Designing a minibinder against subunit E of the Entamoeba histolytica vacuolar ATP synthase

The site poses a problem of mixed chemistry. The target, a putative vacuolar ATP synthase subunit E from Entamoeba histolytica, presents helices rich in leucine and valine, bordered by lysines and arginines. A binder has to cover the greasy surface while accommodating the charges beside it.

The target sequence is: MTDSQVSRQLQQMVKFIEFEAKTKEQEIRTNAEQECEREKATYIEKERNKLEADYQRRVKEAEVKKKITFSQELSESRLQLLEAEDKHIQSLMESVRNKLTESVKSDTYQDLLVKLIQEGIRKVEDKEVTVRCLKSELDKVKKAIDVVKKMDSSLKIQVDDKNFLELTVIGGVSIASYGDKIVCNNTLEHRMNAALVVALPLIRKTVFPSLKNQTQKN

The starting binder, 65 residues long, is: MKISEEEEEEIEEALDPLADAIAIFVLSAIEERSENGDRDDDEDEEEYYKDLKRKLEEALRKPRR

Predicted structure:
Amino acid sequence: MTDSQVSRQLQQMVKFIEFEAKTKEQEIRTNAEQECEREKATYIEKERNKLEADYQRRVKEAEVKKKITFSQELSESRLQLLEAEDKHIQSLMESVRNKLTESVKSDTYQDLLVKLIQEGIRKVEDKEVTVRCLKSELDKVKKAIDVVKKMDSSLKIQVDDKNFLELTVIGGVSIASYGDKIVCNNTLEHRMNAALVVALPLIRKTVFPSLKNQTQKN
Amino acid sequence: MKISEEEEEEIEEALDPLADAIAIFVLSAIEERSENGDRDDDEDEEEYYKDLKRKLEEALRKPRR
């Protein structure tokens, strides 16, 4: 081989090695770029999913909070209306009790006792009855019984002088048939409560119309 | 739903007339209607409670004095 031939072969080998090195560099660069783009796409997708999940969580939490707050506000409003109604009904009942207490002291009470005894006897439908009353009214009731006996002498009316009514009854009488099979409670407290049962629907309809509508909507 | 200041005033004005109507009812016994003789005790009791409702309706009317 001549020195010229050897030098030419070495130059071709150097160019070939350089070309292979360049080709490998380009392959490494291209692979690195593809890997970088894939990592960026994966990262963007991951961050997008995080943001969407956080947004959906916040939306769900807001909906739950809104539902709870709305339910709490409705319950509080209904409670306030019921408390106001109860306060006014209690004030009404107290006023009625005071008026009845004054009426028990009046001269007309004796005539009322006679009528209450007669009404009670009609309701128990018995000729033999026992009358119960307040201890403080025993003498008044005995007088009223004497008047009733004069009106209908067939009646056997006895006074229970051992078992008295509680002071809460305000006044009036309790009529019982023989052996206590049928009892008519004709006390002023009982009559007041019976009147309230009739009056409440009308009072609620006229005085508290907002409360009636609230019950149906819930 | 809340009770307005005007509704509170209407309620307070109605309390005493309502209490009077209820007290008058409680202090009234059921009267037997002897003039006809055809009515039974249930009809007399029904008329008695009808009178209560009438008194309550009068008490709930706004004009007073």
């Amino acid at each position: 081989m001549t020195d010229s031939q050897v030098s030419r072969q070495l130059q071709q080998m150097v160019k070939f090695i350089e070309f292979e090195a360049k080709t490998k560099e380009q392959e490494i660069r291209t692979n690195a770029e593809q890997e970088c783009e894939r990592e960026k796409a994966t990262y963007i997708e991951k961050e997008r999913n995080k943001l969407e999940a956080d947004y959906q969580r916040r939306v769900k939490e807001a909906e739950v909070k809104k539902k709870i707050t709305f339910s709490q506000e409705l319950s509080e409003s209904r409670l306030q209306l019921l408390e106001a109604e109860d306060k006014h009904i209690q004030s009404l009942m107290e006023s009625v009790r005071n008026k009845l207490t004054e009426s028990v002291k009046s001269d007309t009470y004796q005539d009322l006792l006679v009528k209450l005894i007669q009404e009670g006897i009609r309701k128990v439908e018995d000729k033999e009855v026992t009358v119960r009353c307040l201890k403080s009214e025993l003498d008044k009731v005995k007088k009223a019984i004497d008047v009733v006996k004069k009106m209908d002498s067939s009646l056997k009316i006895q006074v229970d002088d051992k078992n008295f009514l509680e002071l809460t009854v305000i006044g009036g009488v309790s009529i019982a048939s023989y052996g206590d099979k049928i009892v008519c409670n004709n006390t002023l407290e009982h009559r007041m409560n019976a009147a309230l049962v009739v009056a409440l629907p009308l009072i609620r309809k006229t005085v508290f119309p907002s409360l009636k509508n609230q019950t149906q909507k819930n | 739903m809340k009770i307005s200041e005007e509704e509170e005033e209407e309620i307070e004005e109605a309390l005493d007339p309502l209490a009077d109507a209820i007290a008058i009812f409680v202090l009234s016994a059921i009267e037997e209607r002897s003039e006809n003789g055809d009515r039974d005790d249930d009809e007399d009791e029904e008329e008695y409670y009808k009178d209560l409702k009438r008194k309550l309706e009068e008490a709930l009317r706004k004009p007073r004095r």

All structures and effects on binding described here come from a prediction model, with no laboratory measurement behind them. The binder has two helices joined by a loop. Residues numbered up to 65 are the binder's, and every higher number mentioned is the target's. Each round mutates the working design, the best so far, and is judged against it.

Round 1 changes K to Q at position 2, A to V at position 19 and F to L at position 25. K2, near the N terminus, grazes L81. In the first helix, A19 rests on S95 and K99, and F25 on A195. The set is predicted to impair binding and is dropped. Q2 hydrogen-bonds to Q80 and V19 adds L92 and V96, but L25 has no steady contact, and the salt bridge from D16 to K99 disappears. Valine is a poor helix former, which may offset its extra reach.

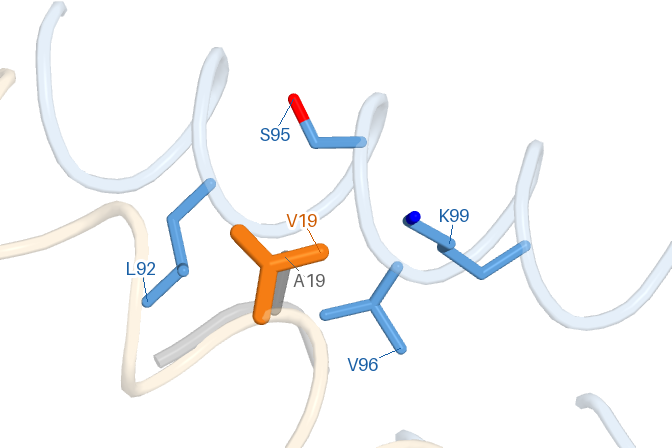
A to V at position 19 beside target L92, S95, V96 and K99, with the old side chain gray, the new one orange and target residues blue. Throughout, dashed lines are the polar contacts of just the one model drawn; the text follows the consensus of the predictions, so the two can differ.

Round 2 tries D to Q at position 16, F to I at position 25 and A to E at position 29. D16 pairs with K99, F25 lies on A195, and A29, in the connecting loop, touches K115. The predicted effect is negative, so the starting design stays. Q16 and I25 make no lasting contact, and E29 only brushes R191. V26 also loses its backbone hydrogen bond to R191, suggesting that the end of the first helix is less well seated.

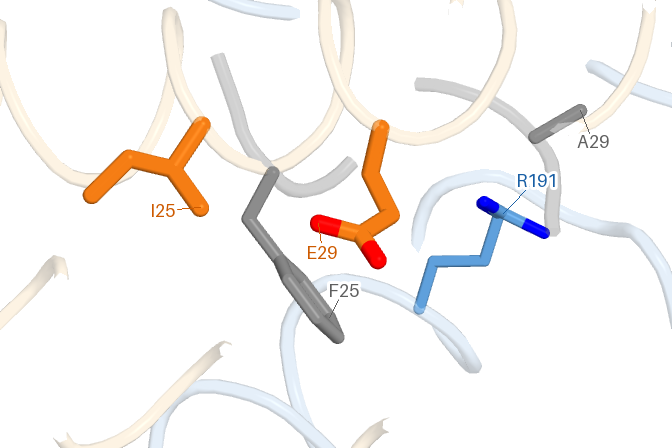
A to E at position 29 and F to I at position 25 near target R191, with the old binder laid onto the new pose.

Round 3 combines K to R at position 2, D to E at position 20 and F to L at position 25. The old residues meet L81 lightly, K99 through a salt bridge, and A195, respectively. These mutations are predicted to impair binding and are not kept. E20 preserves the salt bridge, while R2 and L25 only skim the target. The cost may lie in lost hydrogen bonds, from the I30 backbone to E119 and R122 and from Y48 to R191.

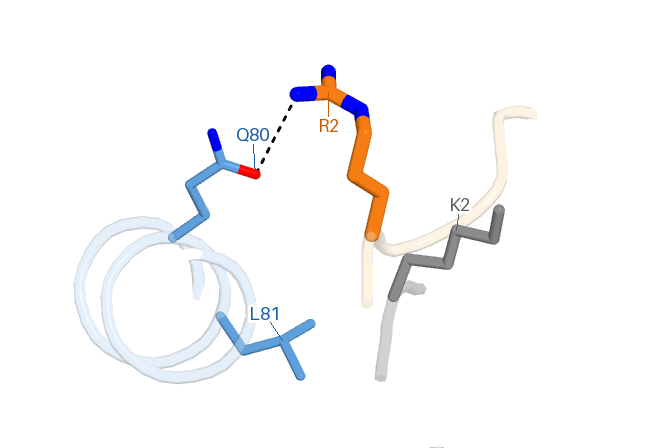
K to R at position 2, with target Q80 and L81.

In round 4 the mutations are M to S at position 1, E to Y at position 8 and E to Q at position 12. M1 touches Q214 and hydrogen-bonds to S77 through its backbone, while E8 hydrogen-bonds to H88 and E12 grazes it. Predicted binding is about the same, and nothing is adopted. S1 lets go of the target, Y8 lies against H88, and Q12 hydrogen-bonds to H88 and S91. Gains and losses may cancel.

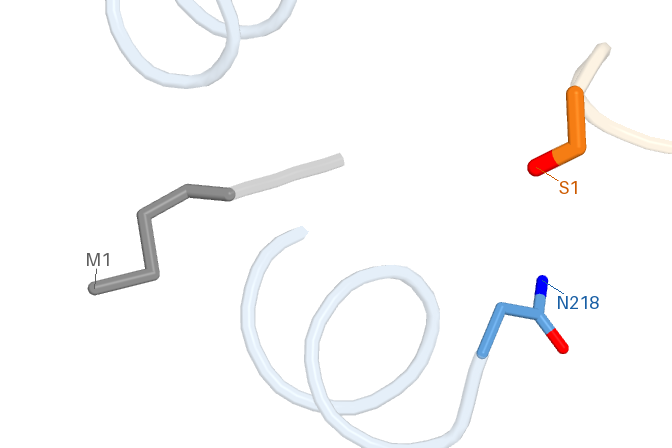
M to S at position 1, with target N218 and the old binder laid onto the new pose.

Round 5 changes E to L at position 8 and at position 32, where the glutamates hydrogen-bond to H88 and lightly touch R122, respectively. The predicted effect is neutral, leaving the working design as it is. L8 sits against H88 and L32 against R122, while I30 loses its backbone bond to R122. The histidine appears to accept either a polar or a nonpolar neighbor.

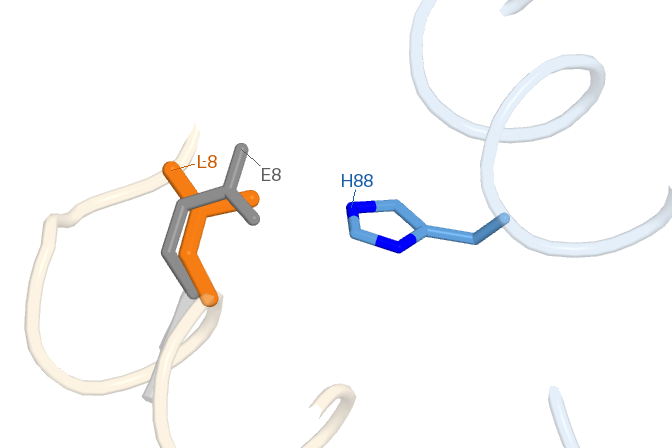
E to L at position 8, with target H88.

Round 6 makes I to Y at position 30, L to I at position 52 and L to Q at position 56. I30 lies on E119 and bonds through its backbone to E119 and R122. In the second helix, L52 covers A195 and V198, and L56 covers A199 and L202. The set is predicted to impair binding severely and is discarded. Y30 leans on R122 without the backbone bonds, and neither I52 nor Q56 holds a steady contact. Polar glutamine is probably a poor match for that greasy patch, though the loop and helix losses cannot be separated.

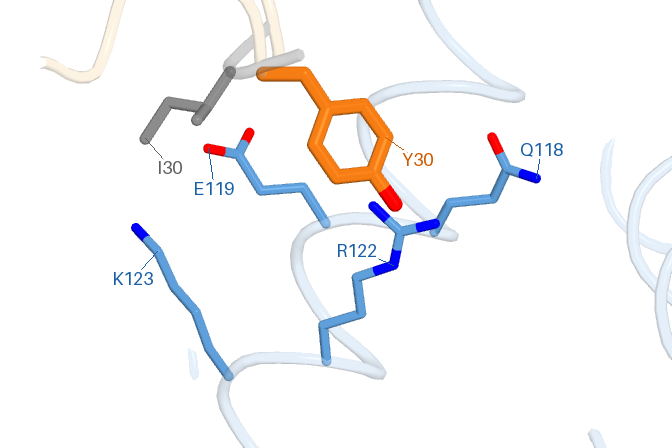
I to Y at position 30, with target Q118, E119, R122 and K123.

Round 7 changes K to P at position 2, I to F at position 3 and R to S at position 33. K2 grazes L81, I3 contacts L81 and F208, and R33 has no steady partner. Here the predicted effect is positive, and all three mutations enter the working design. P2 settles against Q80, L81 and A84, and F3 against L81, A84 and E85, while S33 stays free. A14 and L15 now reach V207, although the D16 salt bridge is lost. A rigid proline beside a broad aromatic ring plausibly helps the N terminus lie on this helix face, but no mutation is tested alone.

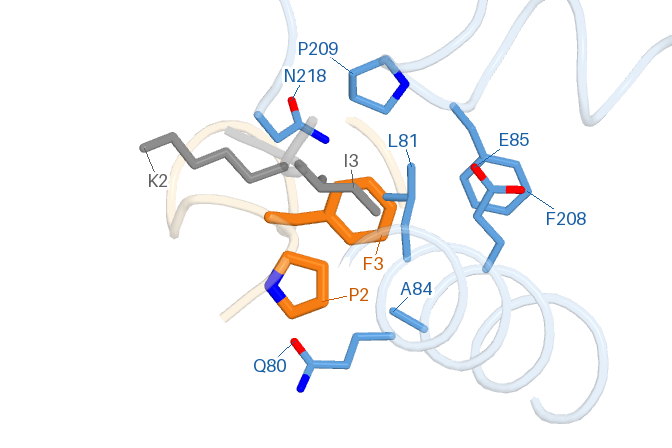
I to F at position 3 and K to P at position 2, with target Q80, L81, A84, E85, F208, P209 and N218.

Round 8 tries I to L at position 11, A to I at position 19 and F to I at position 25. I11 nestles among H88, V207, F208 and P209, with A19 on K99 and F25 on A195. The combination is predicted to impair binding and is set aside. L11 keeps only H88 and F208, I19 spreads to L92, S95 and V96, and I25 just brushes R191. Leucine may fit the niche at 11 less well, and isoleucine at 19 shares valine's branching next to the backbone.

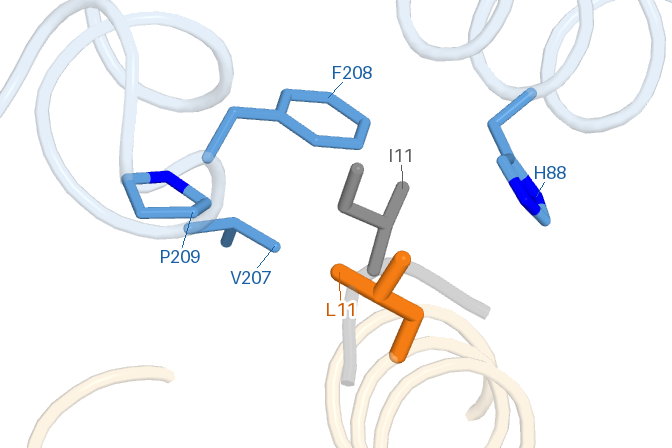
I to L at position 11, with target H88, V207, F208 and P209.

Round 9 brings A to L at position 14, I to R at position 22 and I to S at position 30. A14 touches V207, I22 touches V96, and I30 holds E119 and R122. The predicted effect is strongly negative, and the variant is dropped. The model cannot place it with confidence, so its contacts are unknown. Forcing arginine against a nonpolar surface is one possible cause, and removing the isoleucine from the loop is another.

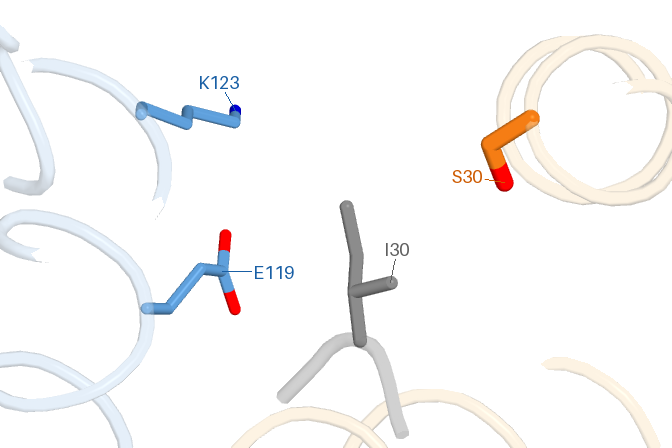
I to S at position 30, with target E119 and K123 and the variant laid onto the earlier design's pose.

Round 10 changes E to I at position 12, A to S at position 14 and A to M at position 19. E12 grazes H88, while the alanines meet V207 and K99, respectively. Little change in binding is predicted, and the working design stands. I12 and S14 keep the old contacts, and M19 adds L92, S95 and V96. Flexible, helix-friendly methionine may be easier to accommodate than valine or isoleucine, yet the wider contact brings no evident gain.

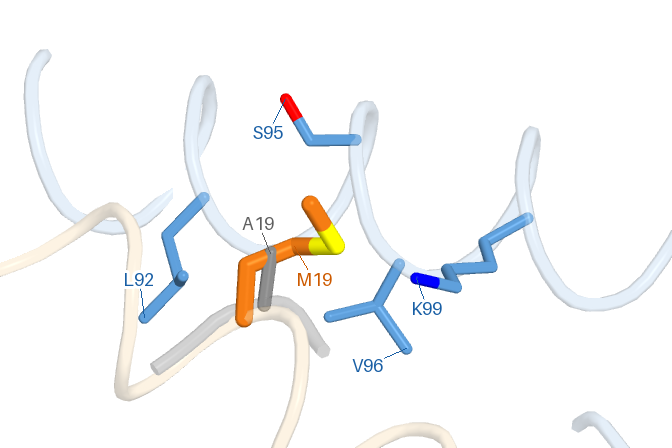
A to M at position 19, with target L92, S95, V96 and K99.

Round 11 has A to R at position 14, E to K at position 32 and L to I at position 56. In the working design these touch V207, R122, and A199 with L202, respectively. The predicted effect is neutral, so none is retained. R14 and K32 make no steady contact, which suggests these positions are dispensable. Unlike glutamine, I56 still covers A199 and L202, consistent with a preference for a nonpolar side chain.

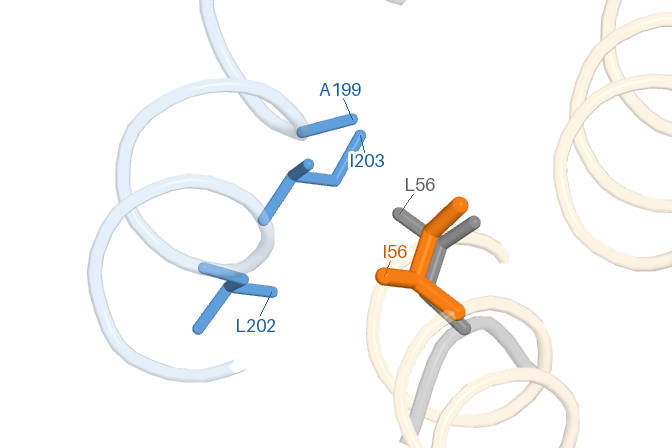
L to I at position 56, with target A199, L202 and I203.

Round 12 tries E to L at position 8, L to M at position 27 and E to K at position 31. E8 hydrogen-bonds to H88, L27 sits among L100, S103, L112 and L188, and E31 is currently unengaged. Binding is predicted to stay level, and the mutations are left behind. M27 reaches the same neighbors, L8 skims H88 and K31 stays free. The pocket at 27 seems to accept another nonpolar chain of similar size.

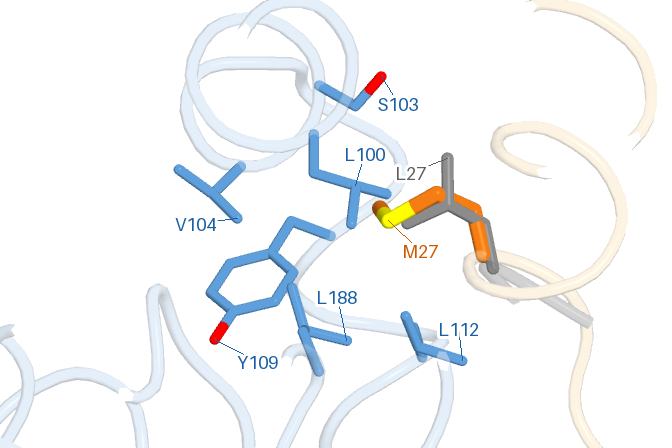
L to M at position 27, with target L100, S103, V104, Y109, L112 and L188.

Round 13 changes L to A at position 18 and F to V at position 25, which rest on I203 and A195, respectively. The pair is predicted to improve binding and is carried forward. Both new residues make only glancing contact, A18 with L92 and I203, and V25 with R191. However, I22 now reaches A199, L60 reaches I203, and E32 forms a salt bridge with R122. Removing bulk may let the helices settle more favorably. Since the sets with leucine or isoleucine at 25 fare worse, the gain may depend on valine's smaller size, on A18, or on both.

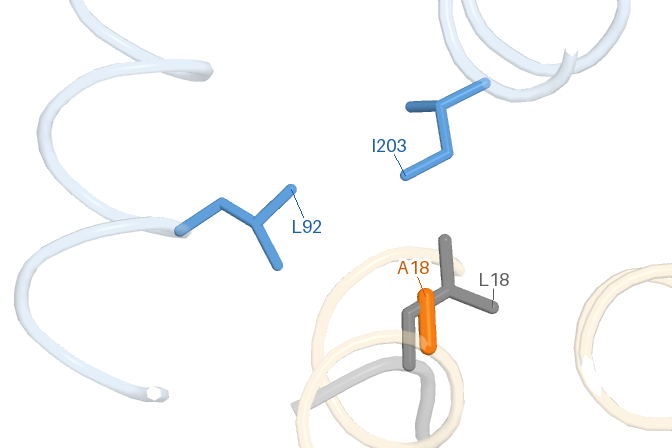
L to A at position 18, with target L92 and I203.

Round 14 makes D to E at positions 20 and 41, and E to F at position 47. D20 pairs with K99. In the second helix, D41 sits near the like charge of E125, and E47 has no steady contact. The predicted effect is neutral, and the working design is unchanged. E20 keeps the salt bridge, E41 touches K123 but remains near E125, and F47 finds no partner. The charge pattern is essentially the same, which fits the result.

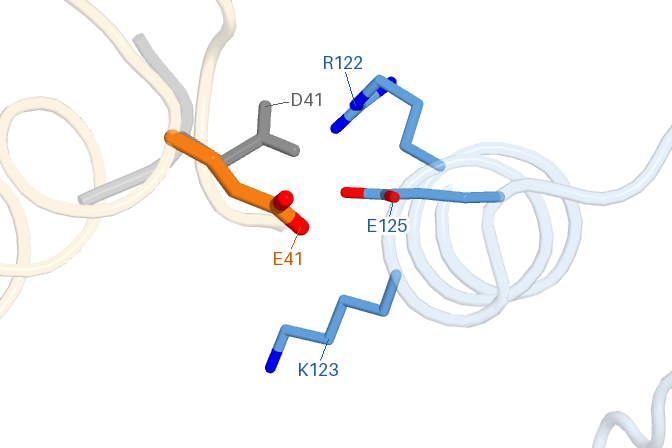
D to E at position 41, with target R122, K123 and E125.

Round 15 pairs A to D at position 14, which touches V207, with D to E at position 41, which lies near E125. Predicted binding hardly moves, so neither is adopted. D14 still meets V207, and E41 now forms a salt bridge with R122. That bridge may be worth little, or an acid beside V207 may offset it.

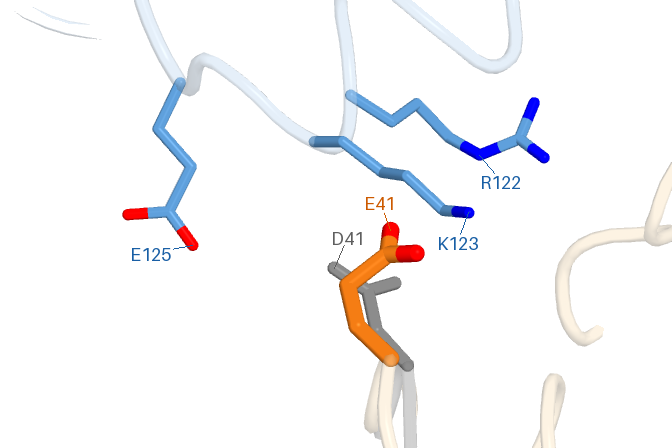
D to E at position 41, with target R122, K123 and E125.

Round 16 changes D to E at position 16, S to L at position 34 and D to R at position 44. None of the old residues has a steady contact in the working design. No real change in binding is predicted, and the set is not kept. E16 pairs with K99, L34 stays free, and R44 approaches the like charge of R122. E31 gains a salt bridge to K115 as E32 loses its own to R122, so the electrostatic changes may balance.

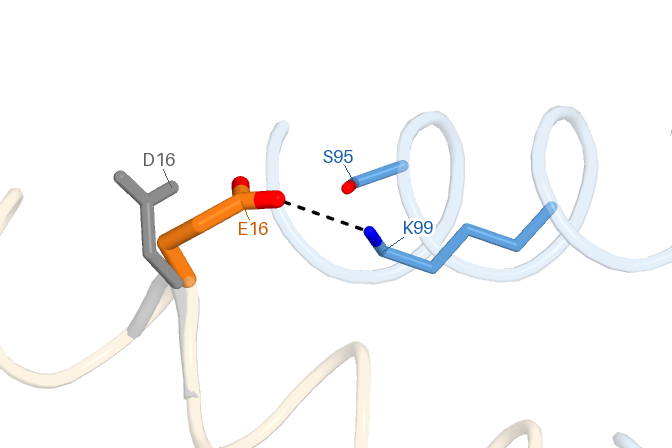
D to E at position 16, with target S95 and K99.

Round 17 combines D to E at position 41, D to R at position 44 and P to A at position 63. D41 lies near E125, and the other two have no steady target contact. Together they are predicted to improve binding, and all join the working design. E41 pairs with R122 in place of E32, E31 pairs with K115, R44 sits near R122, and A63 stays free. The contacts do not fully explain this, since E41 and R44 each appear in neutral rounds. They may work together, or replacing proline may steady the end of the second helix.

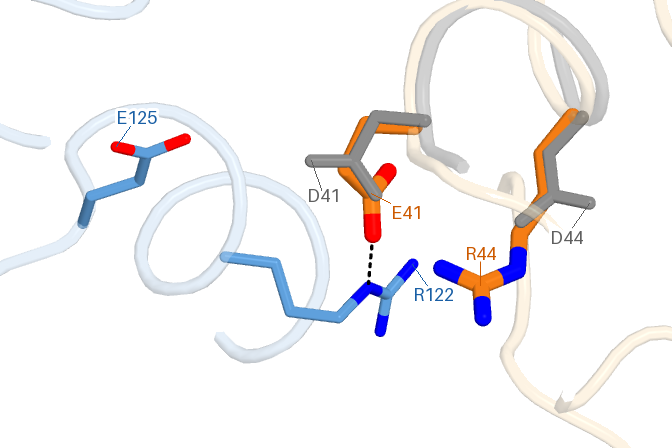
D to E at position 41 and D to R at position 44, with target R122 and E125.

Round 18 tries M to S at position 1, G to P at position 37 and K to I at position 53. M1 and G37 are unengaged, and K53 lies on V198. The predicted effect is neutral, and none is carried forward. S1 and P37 stay free, while I53 extends to L202 and I22 loses A199. The lysine's hydrocarbon stem may already cover V198 adequately.

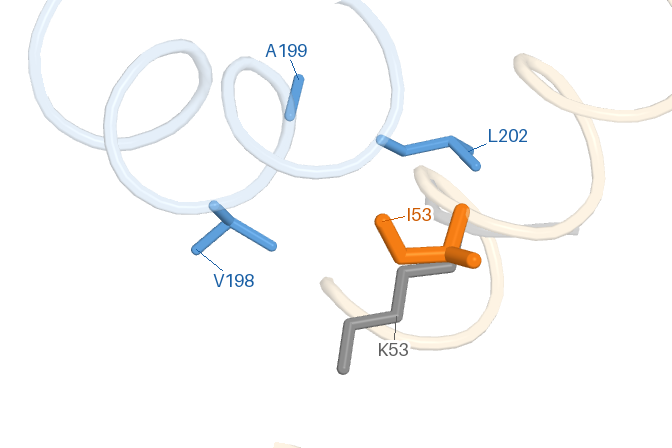
K to I at position 53, with target V198, A199 and L202.

The best design overall is the one from round 17, which also carries the mutations of rounds 7 and 13. It is predicted to bind far better than the start, with a confidently modelled interface.

Its sequence is: MPFSEEEEEEIEEALDPAADAIAIVVLSAIEESSENGDRDEDEREEEYYKDLKRKLEEALRKARR

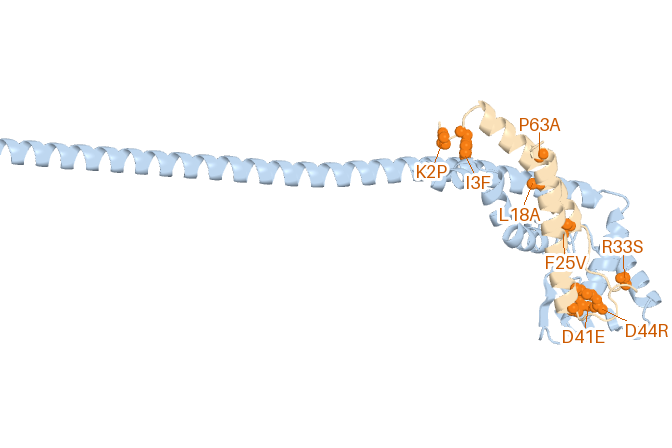
The whole final complex, with the target pale blue, the binder pale orange and side chains that differ from the start as orange spheres.

The predictions favor nonpolar coverage along both binder helices. In the first, I11 meets H88, V207 and F208, I22 meets V96 and A199, V26 meets L100 and M192, and leucine or methionine at 27 occupies the pocket by L100 and L112. In the second, L52 and leucine or isoleucine at 56 cover the stretch from A195 to I203. Proline and phenylalanine at 2 and 3 suit the surface around L81 and A84, and the small pair A18 and V25 is favored over the bulkier originals.

At the charged border, the favored design places acids at 20, 31 and 41 against K99, K115 and R122. It keeps hydrogen bonds from V26, S28 and Y48 to R191, and from the I30 backbone to E119 and R122. Positions 8, 12 and 32 look tolerant, and extra salt bridges do not reliably improve predicted binding. The predictions argue against charged or polar residues at 22 and 56, replacing I30, valine or isoleucine at 19, and leucine or isoleucine at 25, though each of these cautions rests on mutations made in combination.